Shaping a minibinder against 1-deoxy-D-xylulose-5-phosphate synthase

The surface this binder covers is mostly helical, a stretch of hydrophobic side chains bordered by charged and polar ones. It belongs to a sequence from Actinomycetes annotated as 1-deoxy-D-xylulose-5-phosphate synthase, possibly just one domain of the enzyme. The binder has 85 residues and meets it mainly through its second and fourth helices. All structures and binding effects here are computed, and none is measured.

Target sequence: MLVFQEANATQMAEVFRKRVAVVKNFIPDVSDGIKSSVGDWTGESRQACDAALKRLEERGEELAELLTAAADAMEEILAEGQHAESKAFACIDS

Starting binder: MSEVEEVLEAIKELEKNPNDKLLSVKLIELLEEFMFSSIRSLPTGGDSKEIREEAKMLKEEIKKKVPEPIRKLFVSMLDKFKKIV

Predicted structure:
């Protein structure tokens, strides 16, 4: 078993940045899959599906931004912890 | 009722009425809510192992109860989701 204890905050930031990349690919892949599955749909079901697709795309962008912000915050906390001089971390740590 | 329970109910309804396109859209929307709520929870202490177990259970229910061609879509969504979590 490995007993490495490396910079866990850096690893967590990398995990969230990898998650951002996966989310960005996930949204168009899912959207295209839905479009292929319902391509001949019309009427109420088509309108409902189109709304769901729009919502998926919009929320996917919001999620990618949230994970990016989380990764940035983790890197900022790590950098500030190493140089321990900042006064303003309470609102980030909550 | 939790998002997982709502997805399970939608799967059961779709199993009973597999050609109902609005039920398929309902399941899409409920899966979206489950996935986004789960991912949104991760930065604030969400349990990624529990989330993966929930996704696995939902995938198994879909494979048992939802027919093609729409089954492939839902299984693919959950497979991709598990790689995010």
């Amino acid at each position: 078993m490995l007993v490495f204890q490396e910079a866990n905050a850096t690893q967590m930031a990398e995990v969230f940045r990898k998650r951002v990349a996966v989310v960005k690919n996930f949204i168009p892949d899912v959207s295209d899959g839905i479009k292929s599955s319902v391509g001949d749909w019309t009427g109420e079901s088509r309108q409902a599906c189109d709304a769901a697709l729009k919502r998926l795309e919009e929320r996917g962008e919001e999620l990618a931004e949230l994970l990016t912000a989380a990764a940035d915050a983790m890197e900022e906390i790590l950098a500030e912890g190493q140089h321990a001089e900042s006064k303003a971390f309470a609102c980030i740590d909550s | 009722m939790s998002e997982v329970e709502e997805v399970l109910e939608a799967i059961k309804e779709l199993e009973k009425n597999p050609n109902d396109k609005l039920l398929s859209v309902k399941l899409i929307e409920l899966l979206e809510e489950f996935m986004f709520s789960s991912i949104r929870s991760l930065p604030t202490g969400g349990d990624s192992k529990e989330i993966r177990e929930e996704a696995k259970m939902l995938k198994e229910e879909i494979k048992k109860k939802v027919p093609e061609p729409i089954r492939k879509l839902f299984v693919s969504m959950l497979d991709k989701f598990k790689k995010i979590v």

Each round mutates the binder and compares the result with the baseline, the best design up to that point.

We begin with K21V. The binder's Lys21, on helix 2, lies against the target's Trp41 and Ser45, so can a compact valine do the same job? Predicted affinity falls sharply, and the model cannot place the binder with confidence. Lysine's long carbon chain and positive tip both suit an aromatic ring, and valine may miss either or both.

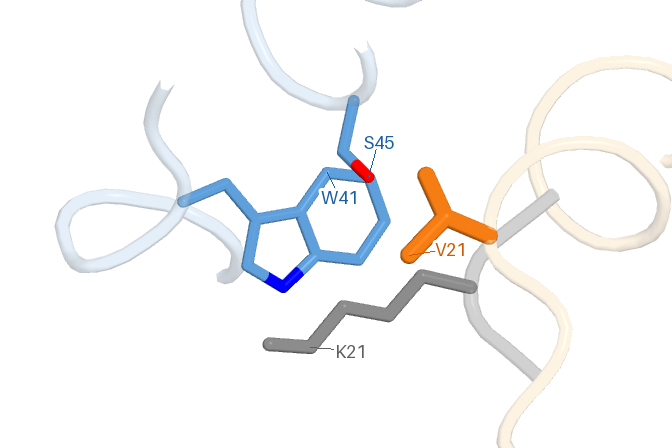
K21V beside the target's Trp41 and Ser45, with the old side chain gray, the new one orange and target residues blue. The close-ups each come from a single predicted structure, whose polar contacts are dashed; only those that persist from model to model count as bonds in the text.

One turn along, the binder's Val25 rests on the target's Trp41, Ala48 and Cys49. What does the extra carbon of V25I do? The modelled interface deteriorates badly. Isoleucine keeps the same partners and the binder's Lys80 gains a salt bridge to the target's Asp29, while some packing on the target's Ser45 and Val23 disappears. The site may be too tight, though the contacts hardly explain so large an effect.

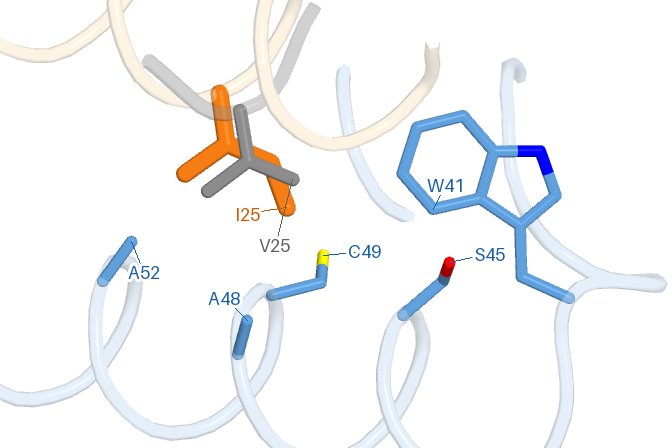
V25I with the target's Trp41, Ser45, Ala48, Cys49 and Ala52.

What if K21S puts a small polar residue where lysine meets the target's Trp41 and Ser45? The design is far less likely to bind, by the model, and again no reliable arrangement emerges. Serine, like valine, lacks lysine's reach and charge.

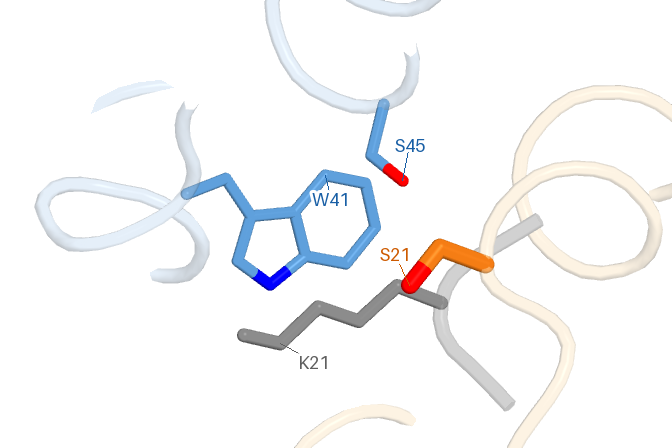
K21S next to the target's Trp41 and Ser45.

Now take K21M, M35F and S48W together. The binder's Lys21 contacts the target's Trp41 and Ser45, its Met35 lies on the target's Phe26, and its Ser48, on helix 3, only grazes the target's Arg19. How do three hydrophobic replacements fare? The set is predicted to be harmful. Methionine and phenylalanine keep the old partners and tryptophan settles against the target's Arg19, but the binder's Val25 leaves the target's Trp41 and its Leu42 leaves that arginine. The packing seems to be reshuffled, and no single mutation can be blamed.

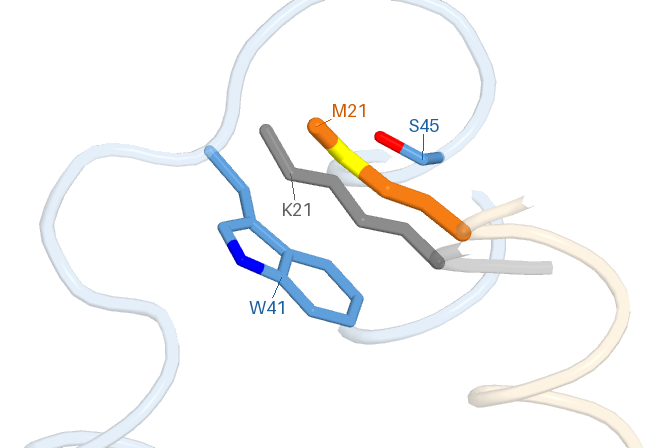
K21M beside the target's Trp41 and Ser45.

The binder's Glu32, midway along helix 2, leans on the target's Leu56. What happens when E32F trades its acid for a ring? The modelled interface improves. Phenylalanine keeps the target's Leu56 and reaches Val30 and Ile34 as well, and farther off the binder's Phe81 meets the target's Phe26, though a few other contacts slip. A ring probably suits this oily patch better than a charge that prefers water. E32F enters the baseline.

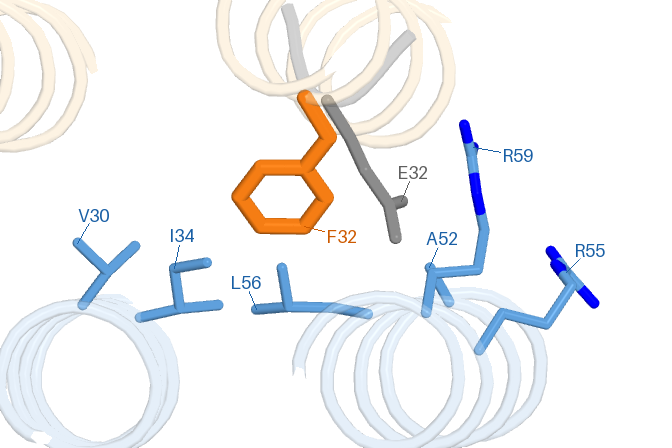
E32F among the target's Val30, Ile34, Ala52, Arg55, Leu56 and Arg59.

Can proline, through K21P, stand in for the lysine that touches the target's Trp41 and Ser45? Predicted affinity drops steeply. Proline still touches both, so the contacts offer no explanation. It does remove the charge and a backbone hydrogen-bond donor, which could disturb this end of helix 2.

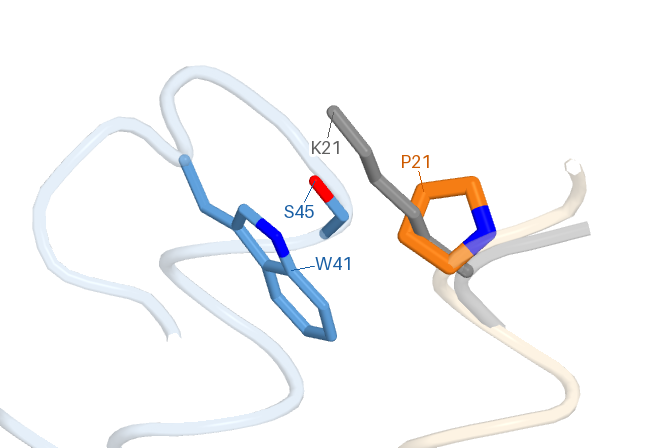
K21P with the target's Trp41 and Ser45.

Consider K21R, E33A and F36Y in one round. The binder's Lys21 sits on the target's Trp41 and Ser45, Glu33 forms a salt bridge with the target's Arg59, and Phe36 contacts the target's Ile27, Leu56, Arg59 and Leu63. What is the net effect? By the model, the design is more likely to bind. Arginine keeps lysine's partners, while alanine has no lasting contact. Tyrosine stays on the target's Arg59 and Leu63 and hydrogen bonds to Glu62, and the binder's Phe32 shifts from the target's Ile34 toward Ile27 and Arg59. The two rings may share the surface better, but this round cannot divide the credit. All three mutations are carried forward.

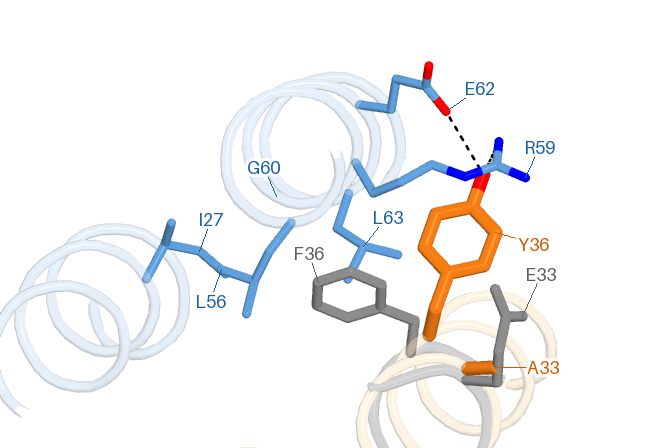
F36Y and E33A with the target's Ile27, Leu56, Arg59, Gly60, Glu62 and Leu63.

What about the polar trio R21T, F32Y and L42D? The binder's Arg21 rests on the target's Trp41 and Ser45, Phe32 on the target's Phe26, Ile27, Leu56 and Arg59, and Leu42 on the target's Phe16 and Arg19. The modelled interface deteriorates. Threonine stays on the target's Trp41 and hydrogen bonds to Ser45, tyrosine bonds to the target's backbone at Leu56 and Gly60, and aspartate keeps only a backbone hydrogen bond with the target's Arg19. The binder's Leu22 and Val25 also lose contacts. The new hydrogen bonds apparently do not repay the lost packing.

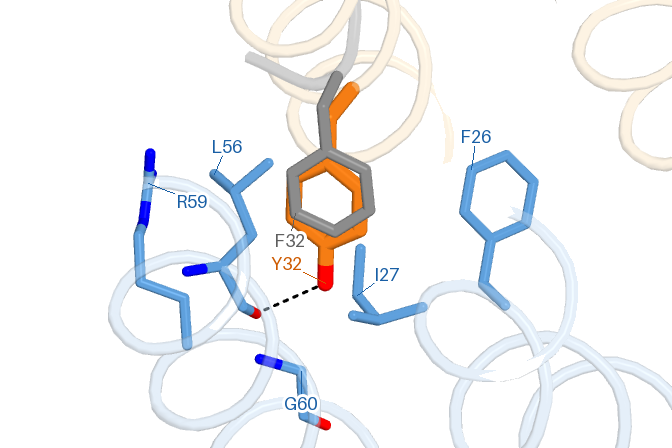
F32Y near the target's Phe26, Ile27, Leu56, Arg59 and Gly60.

The binder's Arg40, late in helix 2, just brushes the target's Leu63 and Leu66. Does R40K make a difference? It is predicted to be harmless, with no clear gain. Lysine lies against the target's Leu66, but one long cation seems about as good as another here, and the baseline keeps arginine.

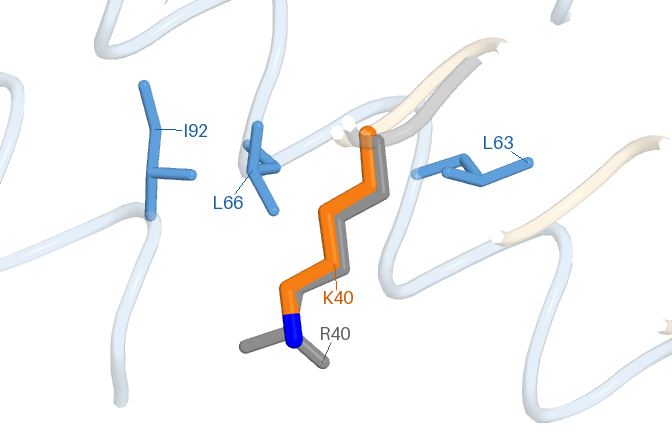
R40K with the target's Leu63, Leu66 and Ile92.

Suppose we combine R21F, E29K and P43L. The binder's Arg21 contacts the target's Trp41 and Ser45, and Glu29 touches the target's Ala52 and pairs with Arg55. Pro43, in the loop after helix 2, nestles against the target's Phe16, Leu66, Leu67 and Ala70. How does the complex respond? The mutations are predicted to be very harmful, leaving no trustworthy model of the bound state. A lost positive charge, a lysine facing an arginine and an altered loop are all plausible causes that we cannot separate.

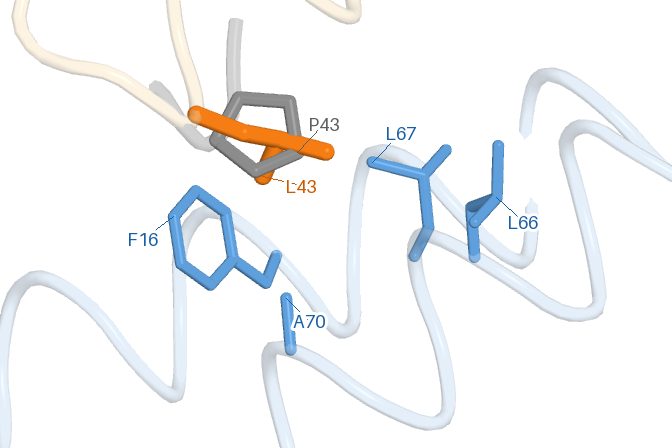
P43L with the target's Phe16, Leu66, Leu67 and Ala70.

On helix 4, the binder's Lys83 scarcely reaches the target's Val22, while Ile84 covers the target's Val22, Val23 and Phe26 and makes a backbone hydrogen bond with Arg19. What do K83I and I84L bring? Predicted affinity falls. The new isoleucine finds no stable partner. Leucine keeps the hydrogen bond and both valines and leans on the target's Arg19, but loses Phe26. That loss may matter, as may a hydrophobic side chain left with nothing to cover.

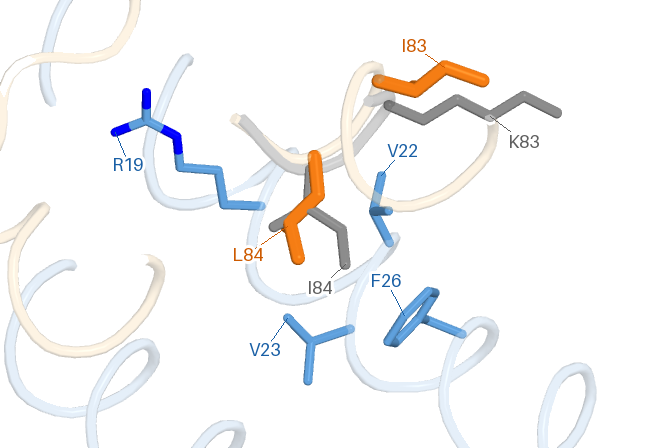
I84L and K83I near the target's Arg19, Val22, Val23 and Phe26.

What happens when R40K returns alongside S48E? The binder's Arg40 only skims the target's Leu63 and Leu66, and in this baseline its Ser48 hydrogen bonds to the target's Arg19. Predicted affinity rises. Lysine again meets the target's Leu66, and glutamate forms a salt bridge with Arg19, although the binder's Val85 loses its backbone bond to that arginine. Since R40K alone changed little, the charge pair is the likely source of the gain, perhaps helped by the lysine. Both mutations join the baseline.

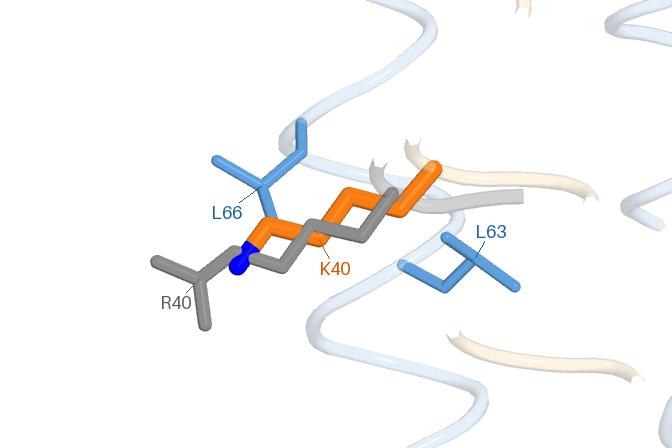
R40K beside the target's Leu63 and Leu66.

The binder's Pro43 now touches the target's Phe16, Leu67 and Ala70. Will the similarly sized valine of P43V serve? The design becomes less likely to bind, by the model. Valine gives up those partners and touches the target's Leu66 instead. Proline's ring probably both fits this corner and holds the loop in shape.

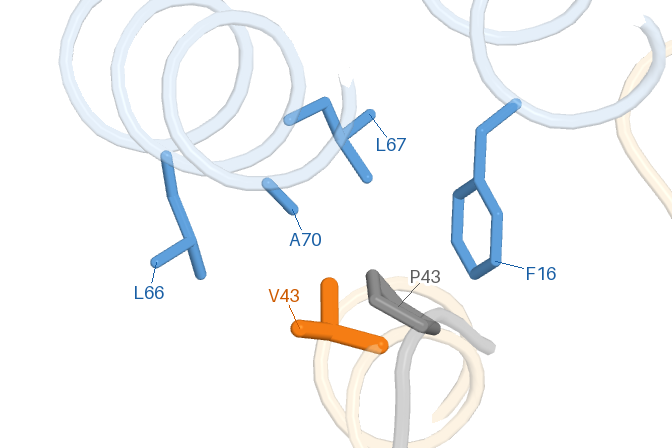
P43V among the target's Phe16, Leu66, Leu67 and Ala70.

The binder's Tyr36 lies on the target's Arg59 and Leu63. What follows when Y36F removes only its hydroxyl? This reversal is predicted to be harmful. Phenylalanine touches more, adding the target's Ile27, Leu56 and Gly60, while the binder's Phe32 moves off the target's Ile27 toward Val30 and Ile34. More contact need not mean a better fit. The hydroxyl may keep the ring near the polar rim, although its earlier bond to the target's Glu62 is not seen in this baseline.

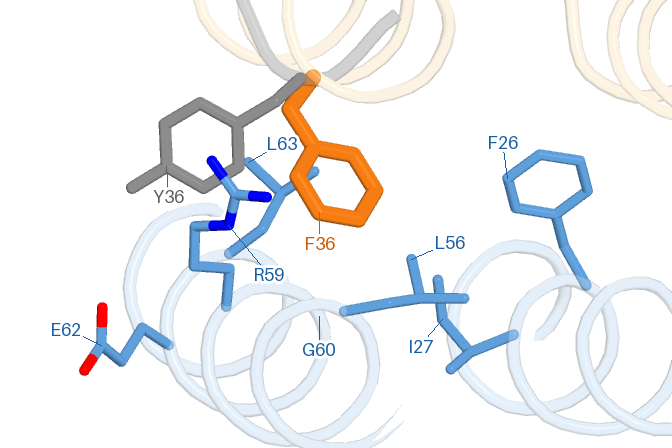
Y36F with the target's Phe26, Ile27, Leu56, Arg59, Gly60, Glu62 and Leu63.

How do L22N, Y36E and K80L act together? The binder's Leu22 rests on the target's Glu44 and Ser45, Tyr36 on the target's Arg59 and Leu63, and Lys80 on the target's Phe26 and Asp29. The modelled interface deteriorates severely. Asparagine leaves its old partners and only grazes the target's Ala48. Glutamate pairs with the target's Arg59 and still touches Leu63, and leucine keeps lysine's contacts without its charge. Lost hydrophobic bulk on helix 2 is a reasonable suspect, but no mutation is isolated.

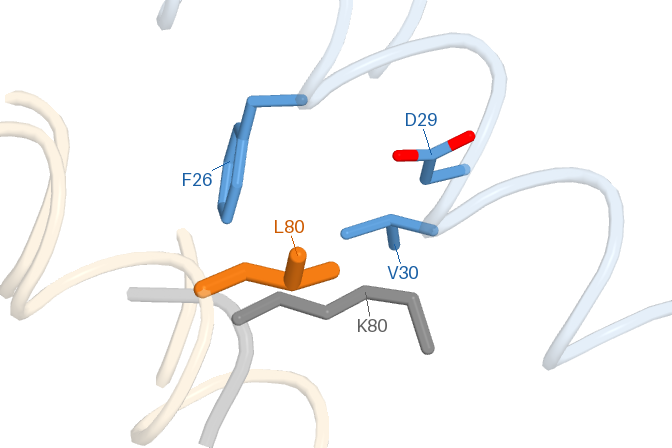
K80L beside the target's Phe26, Asp29 and Val30.

The binder's Ala33 hardly touches the target's Arg59. What does the acid introduced by A33D do? Predicted affinity is essentially unchanged, and alanine stays. Aspartate does form a salt bridge with the target's Arg59, but the pairing may only just repay the cost of displacing water.

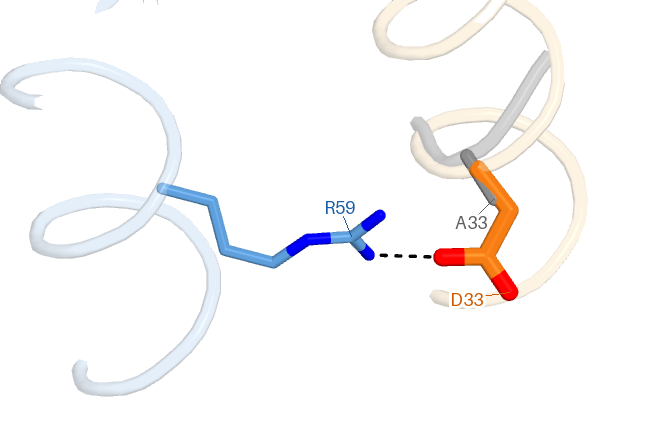
A33D facing the target's Arg59.

The best design therefore carries K21R, E32F, E33A, F36Y, R40K and S48E. Its interface is modelled with confidence, and it is predicted to bind far better than the starting binder.

Final binder: MSEVEEVLEAIKELEKNPNDRLLSVKLIELLFAFMYSSIKSLPTGGDEKEIREEAKMLKEEIKKKVPEPIRKLFVSMLDKFKKIV

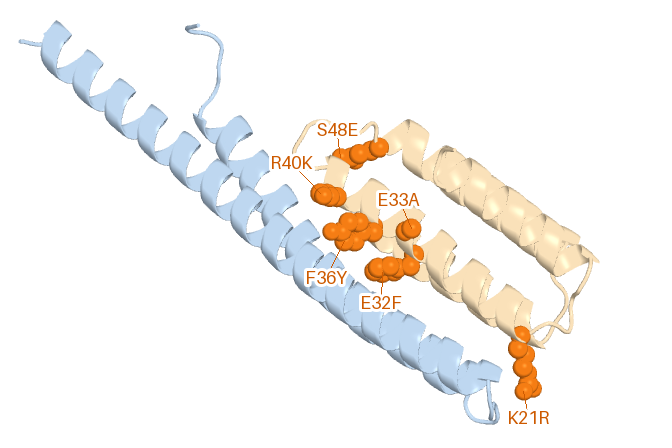
The whole final complex, with the target pale blue, the binder pale orange and side chains that differ from the start as orange spheres.

So what does this target want? The predictions favor a long, positively charged side chain at binder position 21 against the target's Trp41, with valine retained at 25. In the middle of helix 2 they favor phenylalanine at 32, on the target's Ile27 and Leu56, and tyrosine at 36, on the target's Arg59 and Leu63. They prefer proline at binder position 43, against the target's Phe16, Leu67 and Ala70, and glutamate at 48, paired with the target's Arg19. The binder's Leu22, Leu42 and Ile84 look worth keeping, though they were changed only in combinations, while positions 33 and 40 tolerate the swaps tried there.

The predictions argue against valine, serine or proline at binder position 21, extra bulk at 25, and trading hydrophobic packing for polar contacts. Even a new salt bridge must be judged by its setting: one to the target's Arg19 accompanies a predicted gain, while one to the target's Arg59 makes little difference.